Mutations in a minibinder against gamma-glutamyl-gamma-aminobutyrate hydrolase

The target was gamma-glutamyl-gamma-aminobutyrate hydrolase from Alphaproteobacteria.

Target sequence: MSKLPLLGVICNRRDHDGGTGQSVNHTYLDAIATWMNVQPVLIPAHRAFTDTQSAGNLLSALDGLLMTGNRSNVHPDNYGGTQTPEHPPFDTSRDAVSLELIELALTRNMPTLAICRGLQELNVACGGSLTAGLSTQENRLDHRTLEADDHDSVYRARHMVTFVKDGWWHKLIARAQAQVNSLHNQAIDRLADGLVADAHAEDGTIEAVYKPDHSFCVGVQWHPEYQTGENHLSAPLFEAFNTALWQASAEK

Starting binder sequence: MSDETVDKLLEVLFGFVKEIRKRVPIKAFEKLEFEEDTVLARAEFKSGSTAFIYAYVDGRVEIEVRR

All structures were computer models, and every effect on binding was predicted from them rather than measured.

The first trial applied D3E/R21E to the first helix of the starting binder. Binder Asp3 formed a salt bridge with target Arg175. Binder Arg21 lay against target Trp35, Met36 and Asn37, hydrogen-bonded to Asn37 and the Trp35 backbone, and formed a salt bridge with Glu239. Following D3E/R21E, predicted binding to the target was greatly reduced. The variant could not be placed reliably on the target, and the starting design remained the parent sequence, the best design so far on which each trial was built. The charge reversal beside target Glu239 seemed a likelier cause than the conservative D3E, although the mutations were not tested separately.

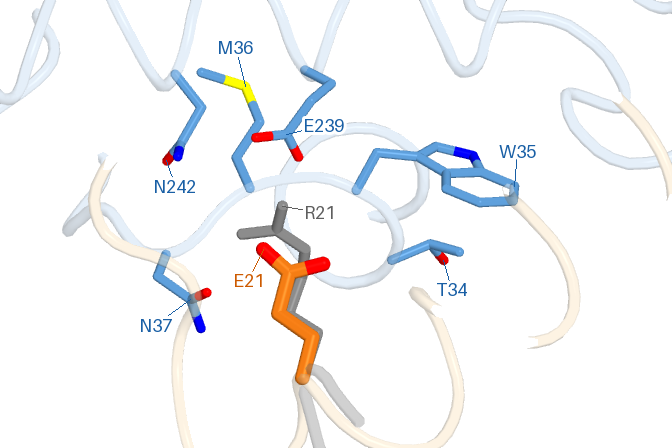
R21E, overlaid on the parent's pose near target Trp35, Asn37 and Glu239, with the old side chain in gray, the new one in orange and target residues in blue. The close-ups each come from a single predicted structure, whose polar contacts are dashed; the text counts only contacts that most of the models share.

Trial 2 introduced F14Q in the same helix, where the binder's phenyl ring rested against target Trp35, Ala235, Pro236 and Glu239. Once F14Q was made, the modelled interaction with the target was severely undermined. No dependable binding geometry emerged. This patch of the target is largely nonpolar, and a flexible, polar glutamine probably covered it much less well than a broad aromatic ring.

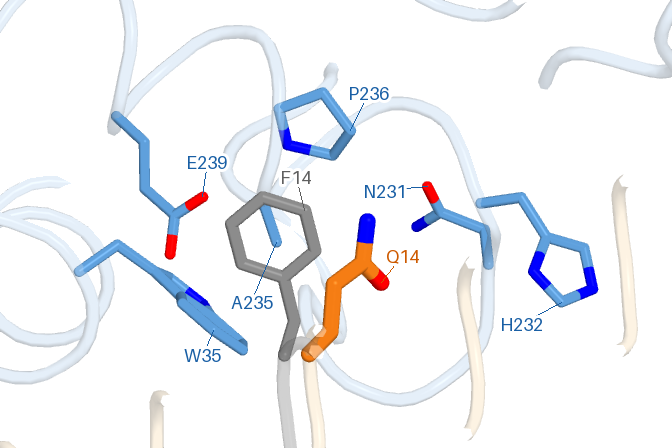
F14Q among target Trp35, Ala235, Pro236 and Glu239.

Trial 3, D3L/F14M, replaced both the binder aspartate paired with target Arg175 and the ring lying on target Trp35 and Pro236. The model suggested that D3L/F14M strongly hindered recognition of the target. The position of the binder was too uncertain to assign new contacts. Leucine cannot form a salt bridge, and methionine, although hydrophobic, lacks the flat, rigid face of phenylalanine, so either mutation or both could have been responsible.

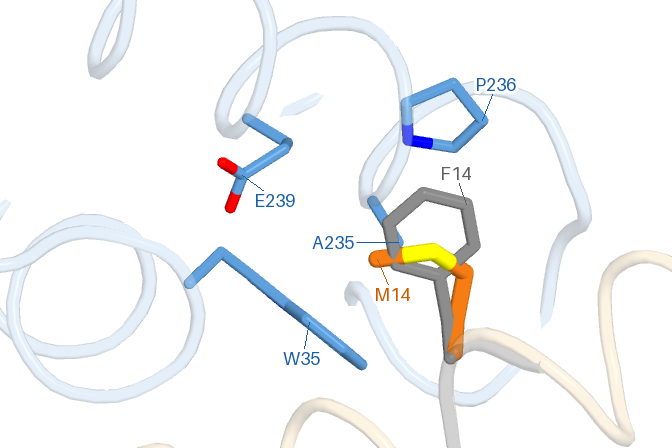
F14M, superimposed on the parent's pose, with target Trp35, Ala235, Pro236 and Glu239.

Trial 4 tested F29R in the binder's first strand. Phe29 leaned on target Glu239, and its backbone hydrogen-bonded to target Thr243. Against the parent sequence, F29R likely lost on predicted binding, and by a wide margin. Arg29 nevertheless kept the backbone bond and formed a salt bridge with Glu239. The new ion pair may have been poor compensation for the packing of the ring, especially as binder Arg21 already offered that glutamate a partner.

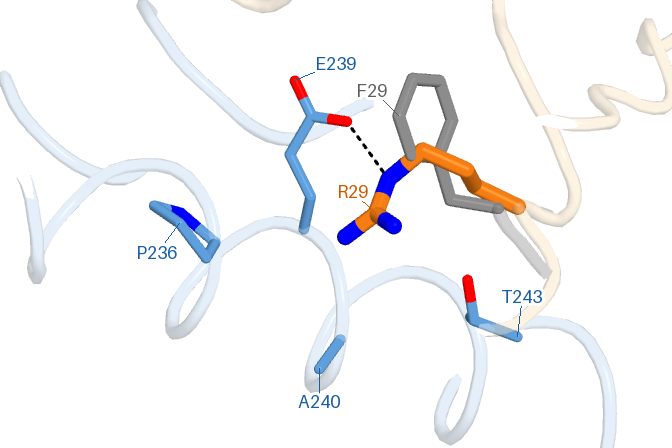
F29R beside target Pro236, Glu239, Ala240 and Thr243.

Trial 5 made K27T in the same strand, where the lysine lay against target Trp246. The K27T variant probably bound the target better, according to the prediction, and became the parent sequence. Thr27 retained the tryptophan contact. Elsewhere, the backbone of binder Arg21 gained a hydrogen bond to target Asn37, binder Lys31 gained one to the backbone of target Leu172, and binder Phe34 lost contact with target Ile173. Short, beta-branched residues favor strand geometry, so threonine may have steadied this segment while still meeting the indole ring.

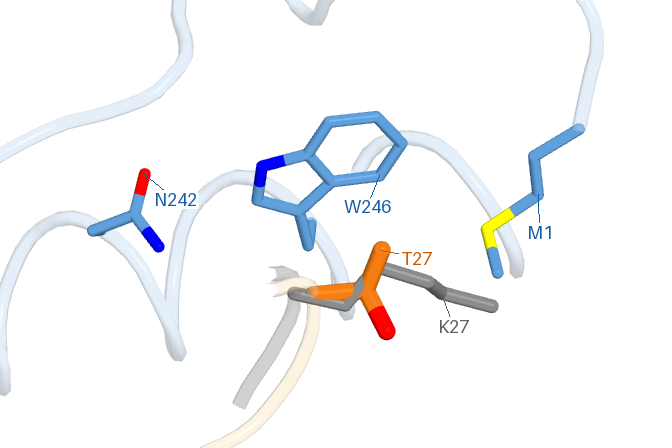
K27T with target Met1, Asn242 and Trp246.

Trial 6 examined D7H in the first helix. Binder Asp7 touched target Arg175 and His232 and formed a salt bridge with the arginine. Swapped into the parent sequence, D7H sharply impaired computed binding to the target. His7 contacted only His232. Packing of binder Asp3 on target Arg175 and of binder Leu10 on target Ile173 also disappeared, as did the backbone bond from binder Arg21 to target Asn37. A mostly neutral histidine presumably could not replace the charge pair that helped seat this end of the helix.

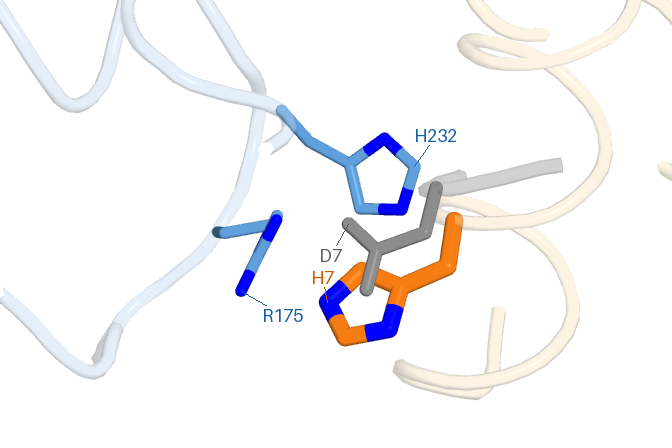
D7H next to target Arg175 and His232.

Trial 7 introduced E11A one helical turn further along, where the binder glutamate only grazed target His232. Following E11A, predicted binding to the target was essentially unaltered, and the mutation was not carried forward. Ala11 made similarly marginal contact with His232. Unlike the acid at binder position 7, this one had no salt bridge with the target to lose, which may explain why it was dispensable.

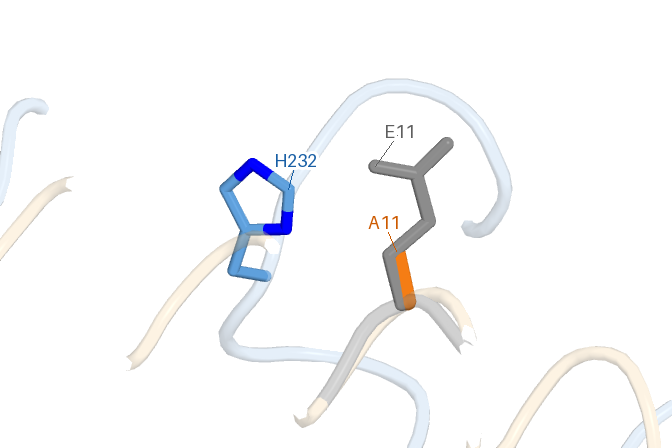
E11A near target His232.

Trial 8 tested R21F, replacing the binder arginine that lay along target Trp35, Met36 and Asn37 and paired with Glu239. Once R21F was made, the computed interaction with the target was badly undermined. The model settled on no trustworthy arrangement of the complex. A phenyl ring offers bulk but neither charge nor hydrogen-bond donors, so the result suggested that this site depended on the polar chemistry of arginine.

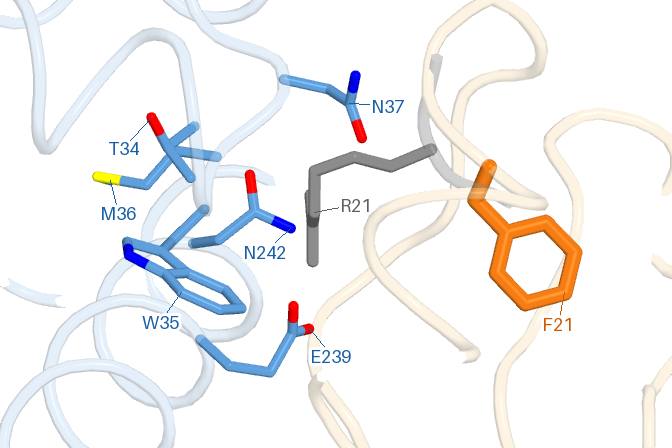
R21F, overlaid on the parent's pose, with target Trp35, Met36, Asn37 and Glu239.

Trial 9 made K18R in the first helix, where the binder lysine rested on target Thr34 and Trp35. The model suggested that K18R did not appreciably affect recognition of the target, and the parent sequence kept its lysine. Arg18 touched the same residues and added no hydrogen bond to the target. Both side chains are long and positively charged, and they apparently supplied equivalent packing.

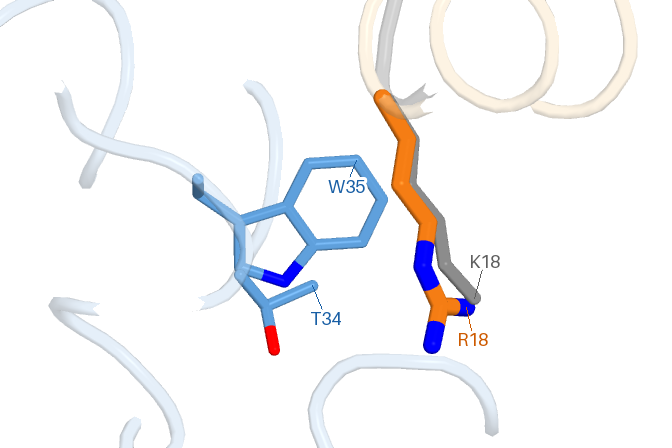
K18R alongside target Thr34 and Trp35.

Trial 10 combined two mutations, P25I/Y54R. Binder Pro25, in the loop before the first strand, touched target Asn37, whereas Tyr54, in the binder's third strand, had no consistent contact with the target. Against the parent sequence, P25I/Y54R likely won on predicted binding, and both mutations were carried forward. Ile25 kept the Asn37 contact and also reached target Trp246, while Arg54 formed no lasting contact. The backbone bond from binder Arg21 to Asn37 was lost. Added hydrophobic packing on the tryptophan was a plausible explanation, but neither mutation was made alone, and an indirect effect of Y54R could not be excluded.

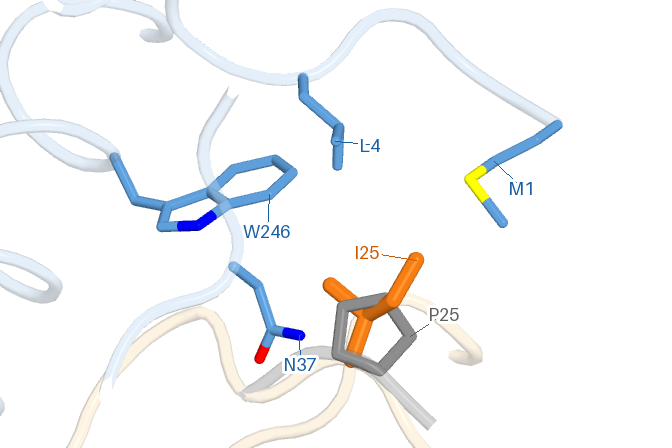
P25I with target Met1, Leu4, Asn37 and Trp246.

Trial 11 placed M1Q at the binder's amino terminus, where the methionine did not steadily engage the target. The M1Q variant was predicted to bind the target about equally and was not retained. Gln1 likewise found no stable partner, consistent with a position outside the interface. Binder Phe34 regained contact with target Ile173 and binder Lys31 lost its bond to target Leu172, with no evident net effect.

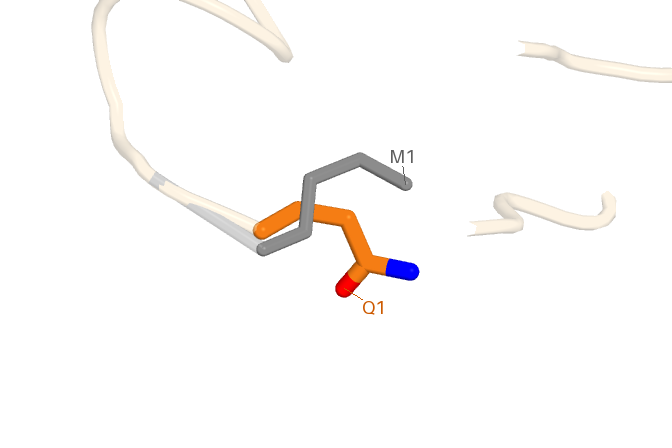
M1Q on the binder, with no target residue near enough to be drawn.

Trial 12 tested K31I in the first strand, where the binder lysine hydrogen-bonded to the backbone of target Leu172. Swapped into the parent sequence, K31I boosted modelled binding to the target, and it was adopted. Ile31 gave up the hydrogen bond and only brushed Leu172, while binder Phe34 again packed against target Ile173. These contacts did not explain the gain, since M1Q had produced much the same exchange without benefit. The preference of isoleucine for strands may have contributed.

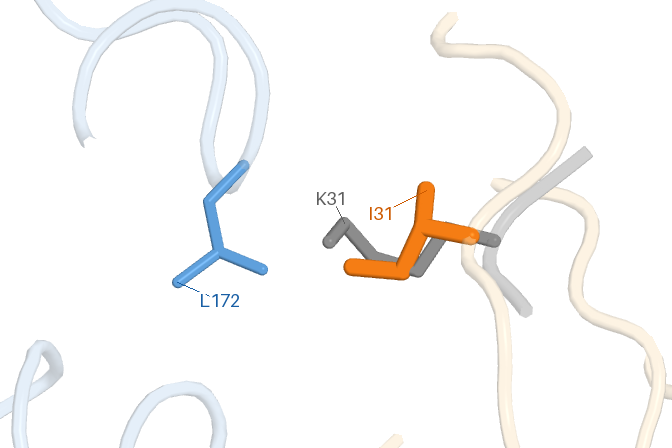
K31I near target Leu172.

Trial 13 introduced F14G, removing the binder side chain that covered target Trp35, Ala235, Pro236 and Glu239. Following F14G, expected binding to the target was drastically reduced. No reliable model of the bound variant was obtained. Glycine would leave the patch bare and could also loosen the helix. Together with the glutamine and methionine variants, this pointed to a need for a large, ring-shaped hydrophobic group at position 14.

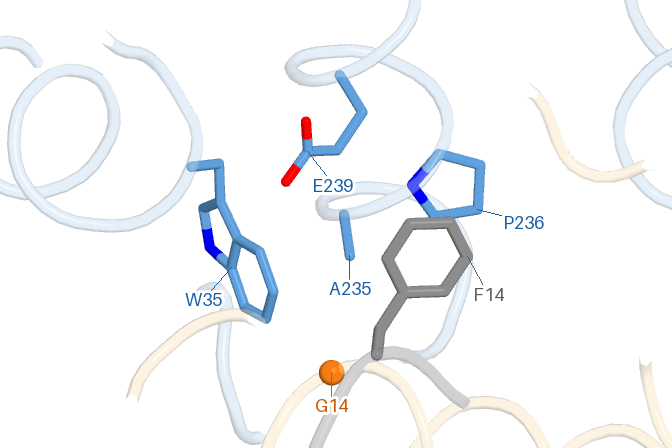
F14G facing target Trp35, Ala235, Pro236 and Glu239.

Trial 14 applied I25L/F29E. Binder Ile25 touched target Asn37 and Trp246, and binder Phe29 lay on target Glu239 with its backbone bonded to Thr243. Once I25L/F29E was made, the predicted interaction with the target was greatly weakened. The new contacts could not be determined with confidence. F29E removed the ring and would put a negative charge beside Glu239, making it more suspect than the mild I25L, although their effects were not separated. The poor showing of variants with either charge at position 29 was consistent with a need for nonpolar packing there.

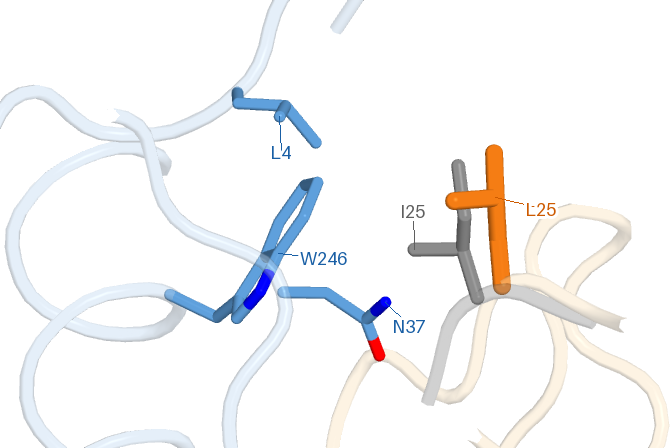
I25L, superimposed on the parent's pose, with target Leu4, Asn37 and Trp246.

Trial 15 made T27V, exchanging a hydroxyl for a methyl group on the binder strand residue that met target Trp246. The model suggested that T27V had little effect on recognition of the target, so threonine was kept. Val27 rested on the same tryptophan. The hydroxyl therefore appeared unnecessary, and the earlier advantage over lysine probably came from the compact, uncharged, beta-branched form that threonine and valine share.

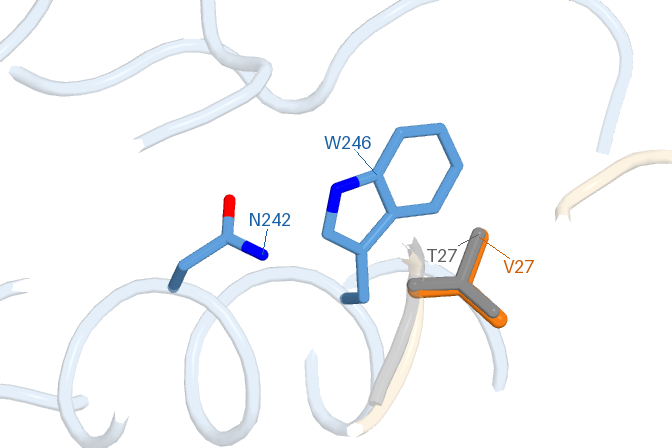
T27V beside target Asn242 and Trp246.

Trial 16 examined R21Y at the binder arginine that hydrogen-bonded to target Trp35 and Asn37 and formed a salt bridge with Glu239. Against the parent sequence, R21Y likely lost heavily on computed binding. Tyr21 still bonded to the Trp35 backbone and packed against Trp35, Met36, Asn37 and Glu239, but the salt bridge and the hydrogen bond to Asn37 were gone. Filling the site was evidently insufficient. Glutamate, phenylalanine and tyrosine all lack the positively charged guanidinium group that seemed to tie these target residues to the binder.

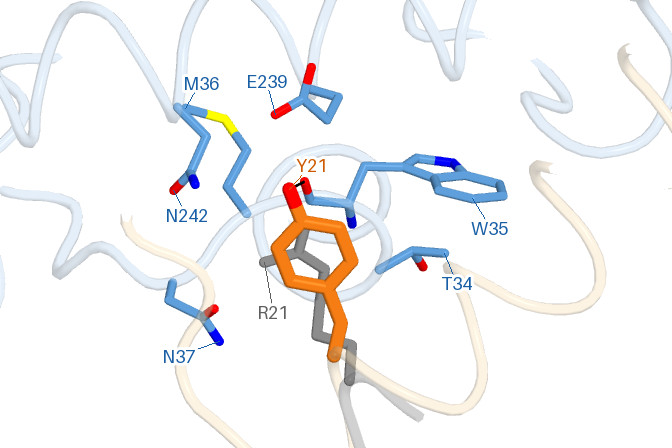
R21Y among target Trp35, Met36, Asn37 and Glu239.

Trial 17 tested K46Q in a binder loop, where the lysine touched target Ser2 and hydrogen-bonded to its backbone. In the model, the K46Q variant probably bound the target about equally, and the parent sequence was left unchanged. Gln46 lost the Ser2 contacts and made only glancing contact with target Trp246. A bond so close to the target's amino terminus, where chains are often mobile, may have contributed little.

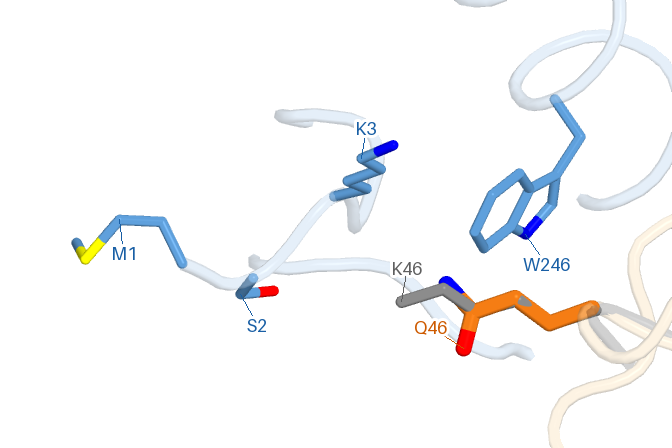
K46Q with target Met1, Ser2, Lys3 and Trp246.

The best design overall carried P25I/K27T/K31I/Y54R. Its interface was modelled with confidence, and its predicted binding was far better than that of the starting design.

Final binder sequence: MSDETVDKLLEVLFGFVKEIRKRVIITAFEILEFEEDTVLARAEFKSGSTAFIRAYVDGRVEIEVRR

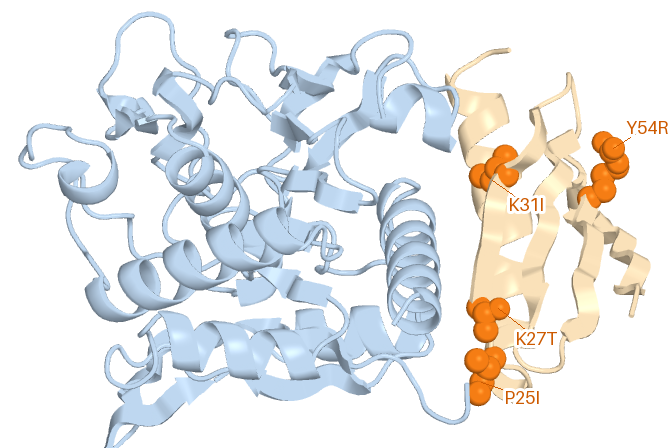
The final complex, with the target in pale blue, the binder in pale orange and the side chains that differ from the start as orange spheres.

Taken together, the predictions favored a binder whose first helix presented phenylalanine at position 14 to the target patch around Trp35 and Pro236, arginine at position 21 to target Trp35, Asn37 and Glu239, and aspartate at position 7 to target Arg175. Binder Asp3 also paired with Arg175, although its contribution was never isolated. In the first strand, they favored phenylalanine at position 29 against target Glu239, threonine or valine at position 27 against target Trp246, and isoleucine over lysine at position 31. Binder Ile25 also reached Trp246 and was favored in combination with Arg54. Backbone hydrogen bonds from binder Ile26 and Phe29 and nonpolar contacts from binder Val6, Leu10 and Phe34 added to the interface, but their importance was not tested directly.

The substitutions tried at binder positions 1, 11, 18 and 46 made little predicted difference. The changes to avoid, according to the predictions, were removing the ring at position 14, exchanging the ring at position 29 for a charged group, and giving up the salt bridges at positions 7 and 21, even when the replacement still touched the target.